Biochemist: The target is a PAS domain-containing protein from Pelotomaculum, possibly just one domain of it, and the binder is a nanobody, numbered sequentially.

Target: MDRAVLISILESITHPIVFVDNQHIIRYVNKAAKEKYGKKGHLNLVGTSILQYHNDRSRKIILDTYEMLENSGEDEKLLVIKSAGQKILMRAVRDASGKLIGYYERFEP

Starting nanobody: QVQLQESGGGLVQPGGSLRLSCAASGSSISRYNAGWYRQPPGKQREWVATIDTQGKTGYADSVKGRFAISRDNAKNTVYLQMNDLKPEDTAVYYCNAAREFSVSWGQGTQVTVSS

Predicted complex (target, then binder):
Amino acid sequence: MDRAVLISILESITHPIVFVDNQHIIRYVNKAAKEKYGKKGHLNLVGTSILQYHNDRSRKIILDTYEMLENSGEDEKLLVIKSAGQKILMRAVRDASGKLIGYYERFEP
Amino acid sequence: QVQLQESGGGLVQPGGSLRLSCAASGSSISRYNAGWYRQPPGKQREWVATIDTQGKTGYADSVKGRFAISRDNAKNTVYLQMNDLKPEDTAVYYCNAAREFSVSWGQGTQVTVSS
Repeated sequence: MDRAVLISILESITHPIVFVDNQHIIRYVNKAAKEKYGKKGHLNLVGTSILQYHNDRSRKIILDTYEMLENSGEDEKLLVIKSAGQKILMRAVRDASGKLIGYYERFEP
Repeated sequence: QVQLQESGGGLVQPGGSLRLSCAASGSSISRYNAGWYRQPPGKQREWVATIDTQGKTGYADSVKGRFAISRDNAKNTVYLQMNDLKPEDTAVYYCNAAREFSVSWGQGTQVTVSS
């Protein structure tokens, strides 16, 4: 499958996708994510650290959860439950051999 | 493809200052978000500072108020001014340049803060 086709599929997904690598650098954002975070004034996300958008508590949660996913081999872990009950989970992205290559946030209403 | 070369590391006493440079070649740094990361002895690489293409900056809490990232697009260079250095700042410092689907890293420069 052509790389351009794969990117087009990701761009067409209506949910925000922010892919973050093992160095916590944002490597890809789809159209929905650009629209969502552009409304919050967060432009030029790719190439910045996901950590710069969080306070000390949130950074610790992100880093601890990432370590748990890396060590356990699990596919996702709960990051936080918001006051309205929405769950935010860290979803592991693994290559074909099962090696962790990054993560993204997944939301449950 | 952008290539990056760090310089300006060295040995410094606590409370001292250093200015790191990250010289870019092969492409204009103006097209990239840039950052500084560090790897302390025996630890994983950790984020220090980021500057986007619009000049917006972000800092790790451990360096806020002491470190300043900047970019000079005319010189194709990114800087990290490090003031009030502490022994815990001892690390190999790496710069990066990144945009959609492209990330480049320098080779690193050693900073040692010791009395």

Where is the site?

Structural biologist: It spans the target's N44–S49 loop, strand residues I25 and R27, and helical L51, Q52 and R59. All structures and binding effects here are computed, with outcomes inferred from modelled interfaces rather than measured.

Biochemist: Take E100→Q with V103→S in the binder's CDR3. E100 grazes target Y28, K34 and V46, while V103 rests against target R27.

Structural biologist: Predicted binding is essentially unchanged, so the start remains the current lead. Both new residues touch the target only lightly.

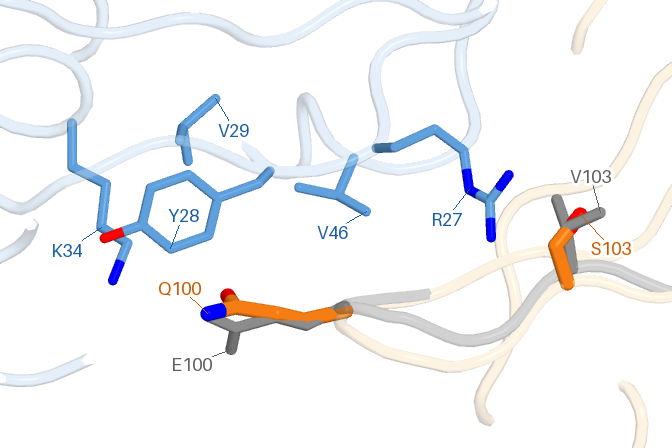
Binder E100→Q and V103→S near target R27, Y28, K34 and V46, with old side chains gray, new ones orange and target residues blue. Only one of the repeated predictions is pictured each time, with dashes for its possible hydrogen bonds; the description keeps to bonds found in a majority of the models.

Biochemist: What about N33→S in CDR1 with D52→N in CDR2? N33 hydrogen-bonds to the target backbone at N44 and V46 and contacts G47 and T48; D52 lies against target N44.

Structural biologist: This variant is predicted to strengthen binding and becomes the current lead. S33 keeps the V46 bond and G47 contact, and N52 still meets N44. A smaller side chain or the lost charge may suit this loop, but neither is tested alone.

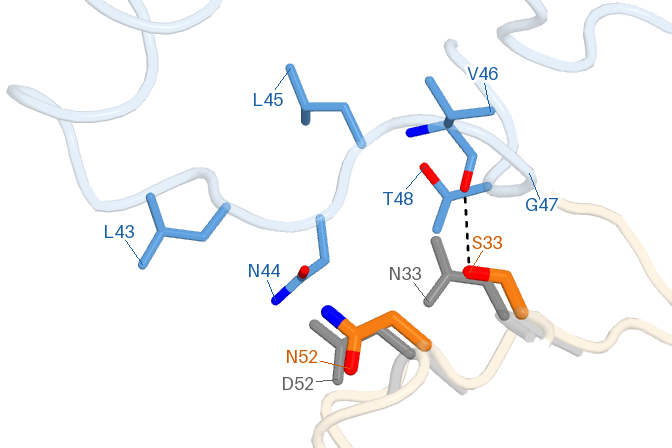
Binder N33→S and D52→N beside target L43–T48.

Biochemist: And S33→K with Y59→D? S33 holds that loop, and binder Y59 brushes target R59.

Structural biologist: Together they are predicted to weaken binding sharply, leaving no reliable pose. Lysine may be too long to fit against the loop, though Y59→D could also contribute.

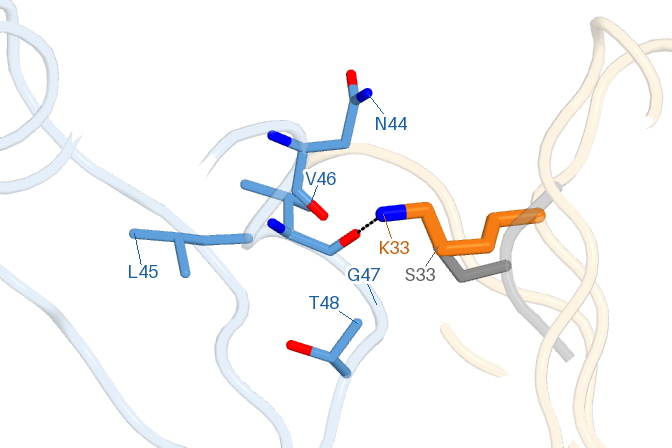
Binder S33→K beside target N44–T48.

Biochemist: Next, G58→T and F101→I. G58 in CDR2 skims target Q52; F101 in CDR3 lies against target R3 and I7.

Structural biologist: Predicted binding weakens greatly, and the nanobody has no convincing placement. Added bulk at 58 or the missing ring could be responsible.

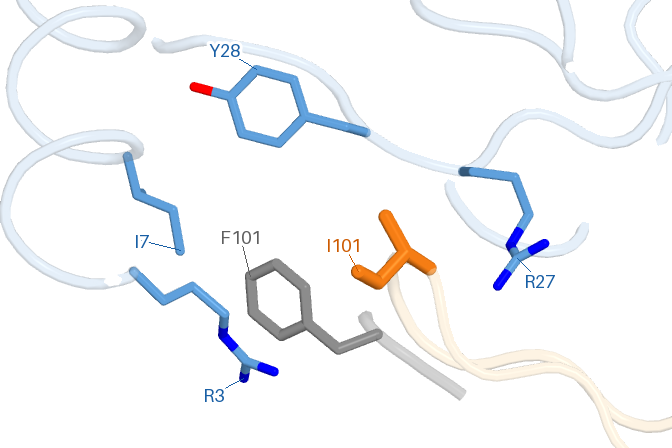
Binder F101→I, overlaid on the earlier pose, near target R3, I7, R27 and Y28.

Biochemist: How about G58→S, again beside target Q52, with R99→F, where the arginine grazes target V46?

Structural biologist: The pair is predicted to weaken binding severely, with no dependable pose. Neither original residue touches much, so contacts don't explain it.

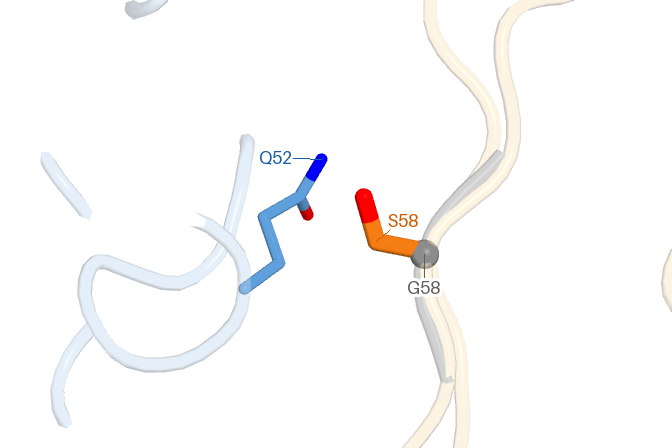
Binder G58→S, overlaid on the earlier pose, near target Q52.

Biochemist: What does V103→S do alone, replacing the valine against target R27?

Structural biologist: It is predicted to strengthen binding and joins the current lead. Serine only brushes R27. A small polar group may suit that charged neighbour, although the earlier pairing with E100→Q on the starting design shows no gain.

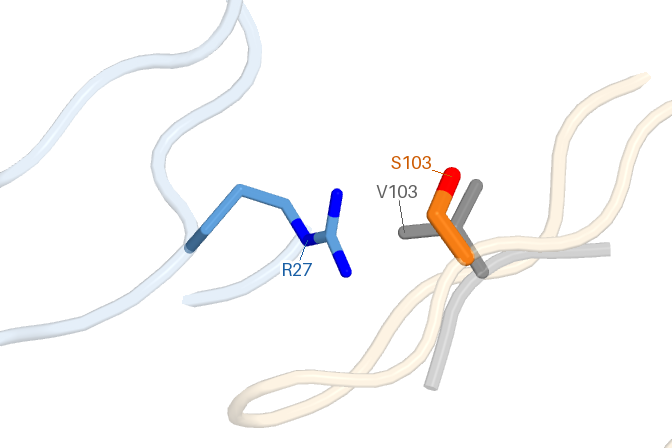
Binder V103→S beside target R27.

Biochemist: Now T53→A and R99→H. T53 lightly touches target N44, and R99 target R27 and V46.

Structural biologist: A large weakening of binding is predicted, without a trustworthy pose. Such faint contacts offer no clear reason.

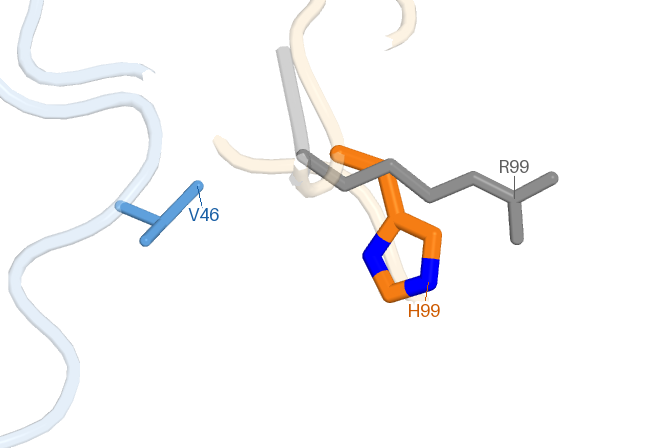
Binder R99→H near target V46.

Biochemist: Consider S33→T with S103→D. S33 bonds to target V46 and touches G47; S103 grazes target R27.

Structural biologist: They are predicted to weaken binding greatly. T33 keeps those contacts and adds target T48, while D103 forms a salt bridge with R27 but sits near target D21. Repulsion between the aspartates may outweigh the bridge, or threonine's methyl may crowd the loop.

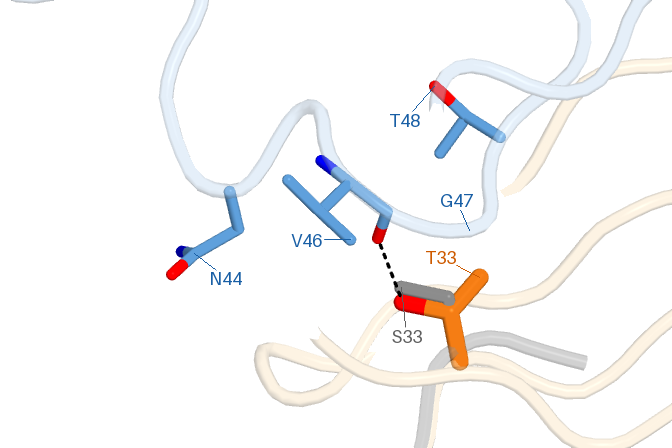
Binder S33→T beside target N44, V46, G47 and T48.

Biochemist: And A98→M alone? This CDR3 alanine just reaches target I25, V46 and G47.

Structural biologist: Predicted binding becomes far weaker, and no credible pose remains. The space there probably accommodates little more than a methyl.

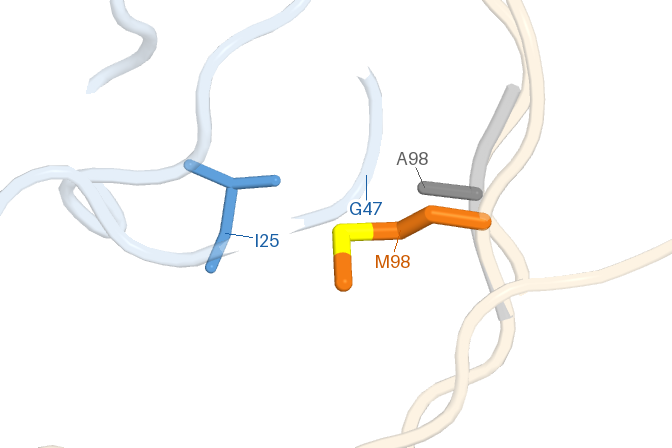
Binder A98→M near target I25 and G47.

Biochemist: What about G58→Q alone, at the glycine skimming target Q52?

Structural biologist: That single mutation is predicted to weaken binding drastically, leaving the placement uncertain. There may be no room for a side chain, or the backbone may need glycine's flexibility.

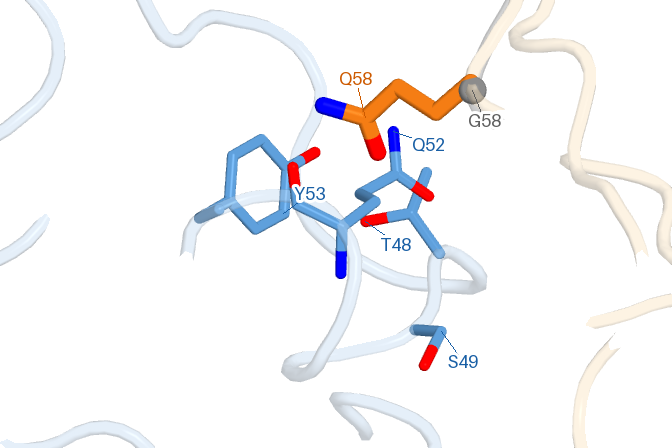
Binder G58→Q, overlaid on the earlier pose, near target T48, S49, Q52 and Y53.

Biochemist: Next is A98→I with F101→Y. A98 grazes target I25, V46 and G47. F101 now contacts target R3, I7 and Y28, and shares a backbone hydrogen bond with R27.

Structural biologist: Binding is predicted to weaken steeply, with no settled pose. Crowding at 98 would fit the methionine result, but tyrosine's hydroxyl cannot be excluded.

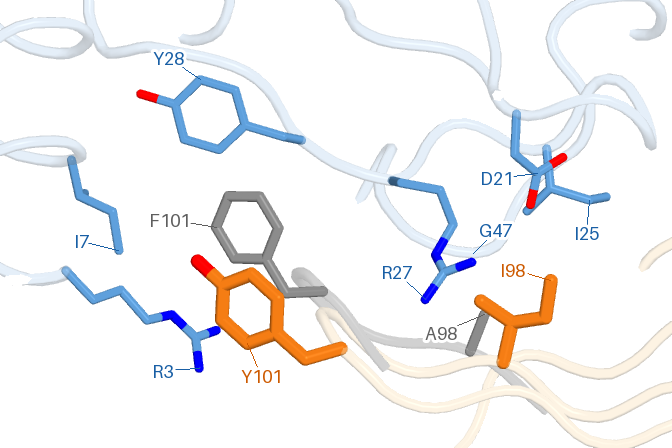
Binder A98→I and F101→Y near target R3, I7, I25, R27, Y28 and G47.

Biochemist: And G58→W with F101→M, changing the glycine by target Q52 and the ring on target R3, I7 and Y28?

Structural biologist: This variant is predicted to weaken binding heavily and lacks a reliable pose. Losing the glycine could suffice, so it says little about methionine.

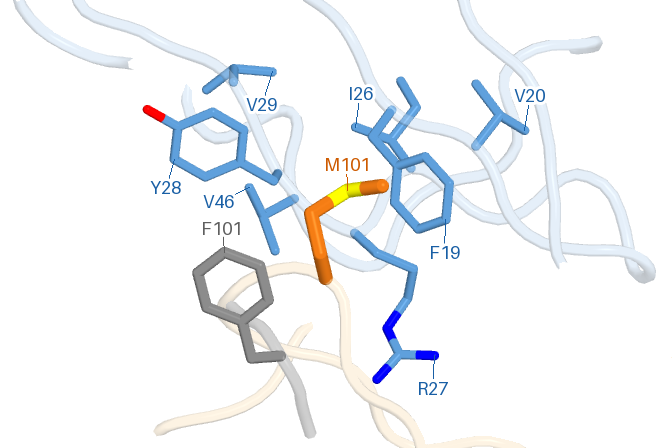
Binder F101→M, overlaid on the earlier pose, near target R27, Y28, V29 and V46.

Biochemist: Then F101→S alone, at the same ring?

Structural biologist: Far weaker binding is predicted, with no convincing pose. Serine could still supply a backbone bond, so the large hydrophobic side chain probably matters, for packing or for shaping CDR3.

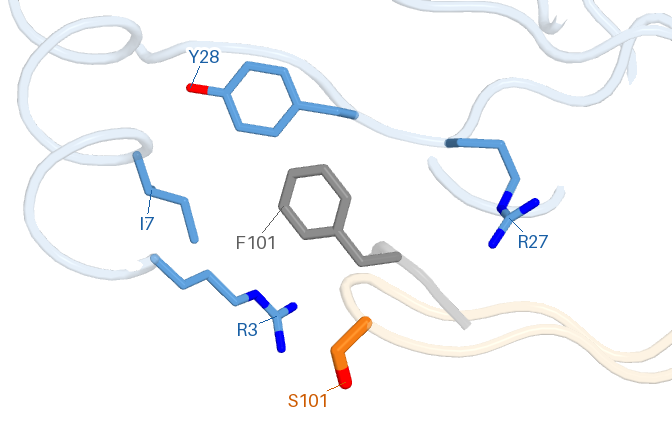
Binder F101→S, overlaid on the earlier pose, near target R3, I7, R27 and Y28.

Biochemist: What about R99→N with E100→Q? R99 brushes target R27 and V46, and E100 now rests on target Y28.

Structural biologist: The pair is predicted to strengthen binding and is carried into the current lead. The backbones of binder N99 and S102 gain hydrogen bonds to R27, while Q100 grazes R27 and V46, and F101 leaves target I7. CDR3 seems to resettle around R27, though neither mutation can be credited alone.

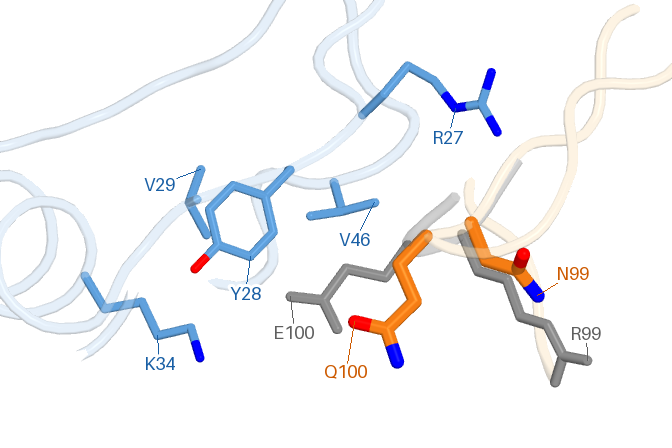
Binder R99→N and E100→Q near target R27, Y28, K34 and V46.

Biochemist: And S102→E, at the serine whose backbone bonds to target R27?

Structural biologist: Predicted binding holds about level, so the current lead stays. E102 keeps that bond, which presumably needs no particular side chain, while binder T50 loses its hydrogen bond to target Q52.

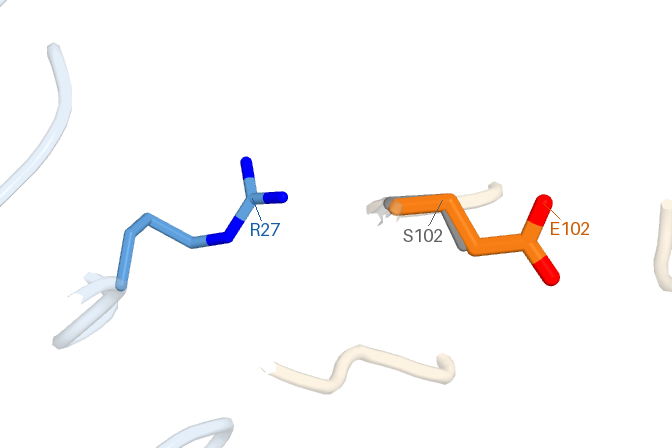
Binder S102→E beside target R27.

Biochemist: Now S33→Q and S102→Q, where the serines bond to target V46 and R27 respectively.

Structural biologist: These are predicted to weaken binding greatly, leaving no dependable pose. Since 102 tolerates the similarly sized glutamate, a long side chain at 33 is the likelier cause.

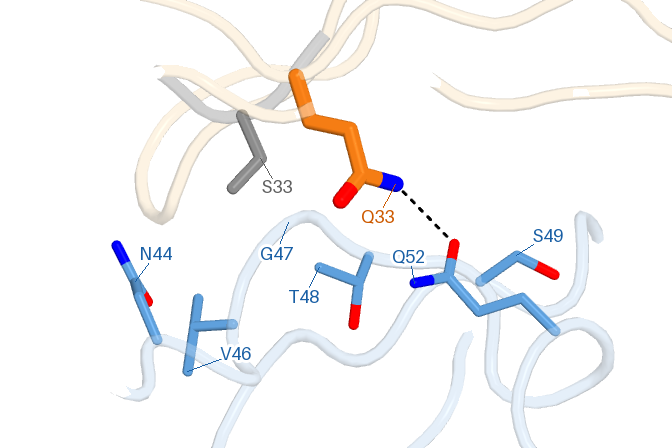
Binder S33→Q near target N44, V46, G47 and T48.

Biochemist: What does G58→R do beside target Q52?

Structural biologist: It is predicted to weaken binding severely, and the placement becomes unreliable. As with glutamine, space or backbone geometry probably calls for glycine.

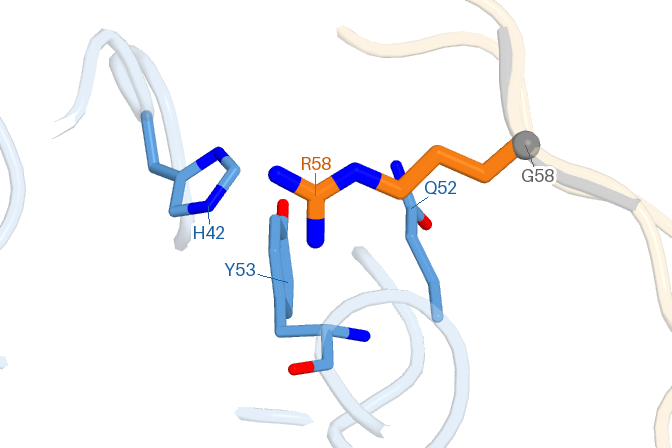
Binder G58→R, overlaid on the earlier pose, near target H42, Q52 and Y53.

Biochemist: How about S28→I with S103→N? Binder S28 has no lasting target contact; S103 brushes target D21, I25 and R27.

Structural biologist: The variant is predicted to weaken binding. I28 makes no stable contact either, and N103 presses against R27. Binder N99 loses its bond to R27, and binder K56 its bond to the target's G41 backbone. The larger residue at 103 may shift the fit, although I28 could act indirectly.

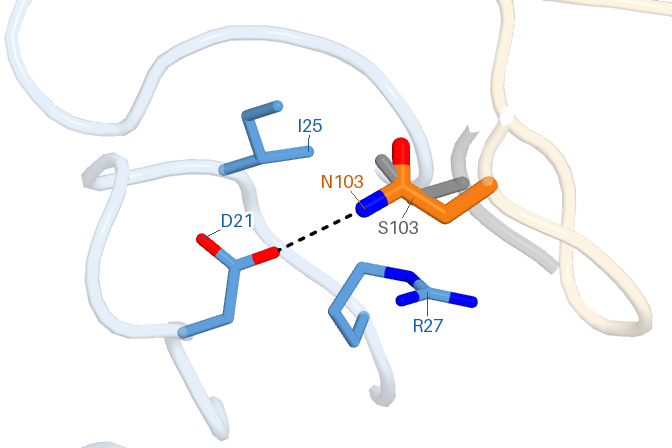
Binder S103→N near target D21, I25 and R27.

Biochemist: And K56→T with S102→E? K56 bonds to target G41, and S102 to target R27.

Structural biologist: No real change in binding is predicted, and neither is kept. T56 loses contact, E102 retains its bond, and T50 again loses its bond to target Q52. The G41 bond appears dispensable.

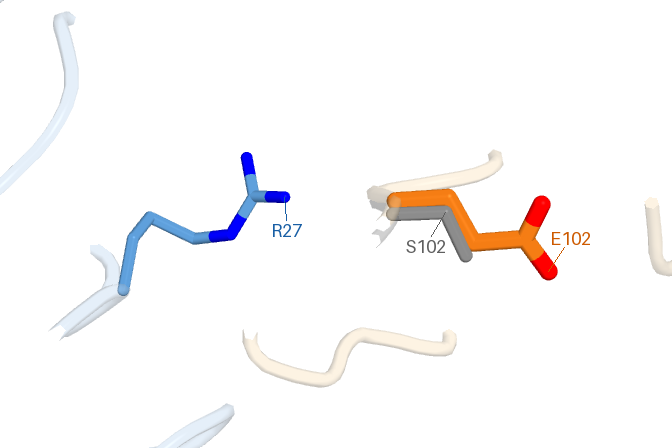
Binder S102→E next to target R27.

Biochemist: Which design comes out best?

Structural biologist: The one carrying N33→S, D52→N, R99→N, E100→Q and V103→S. It is predicted to bind far more strongly than the start, with a confidently modelled interface.

Final nanobody: QVQLQESGGGLVQPGGSLRLSCAASGSSISRYSAGWYRQPPGKQREWVATINTQGKTGYADSVKGRFAISRDNAKNTVYLQMNDLKPEDTAVYYCNAANQFSSSWGQGTQVTVSS

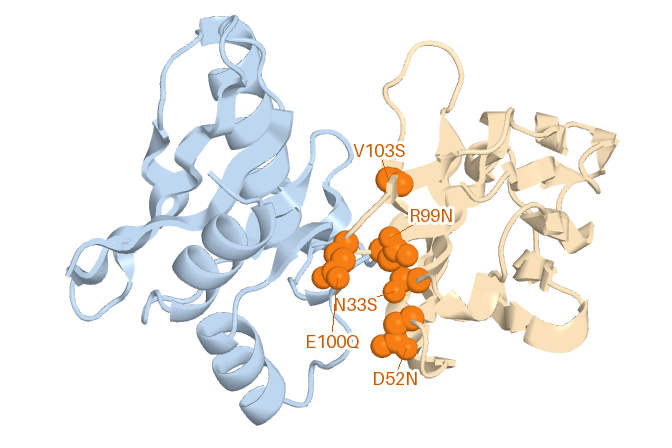
The final complex, with the target pale blue, the binder pale orange and side chains that differ from the start as orange spheres.

Biochemist: So what does this target want from a binder?

Structural biologist: The predictions favor compact polar residues against its loop: binder S33 bonds to the V46 backbone, and N52 to the L43 backbone. Target R27 takes hydrogen bonds from the backbones of binder N99 and S102, with a small, neutral serine preferred at 103.

The binder's unmutated aromatics provide packing: Y37 on target I25, W105 on Q23 and I25, and W47 on S49, L51 and Q52. Binder T50 bonds to target Q52, and binder D61 forms a salt bridge with target R59.

The predictions also favor keeping the binder's G58, A98 and F101, even though they make few direct contacts in the final model. Avoid side chains at 58, bulk at 98 and a small polar residue at 101. Less certainly, because they come from paired mutations, avoid long side chains at 33, rings at 99 and a negative charge at 103, near target D21.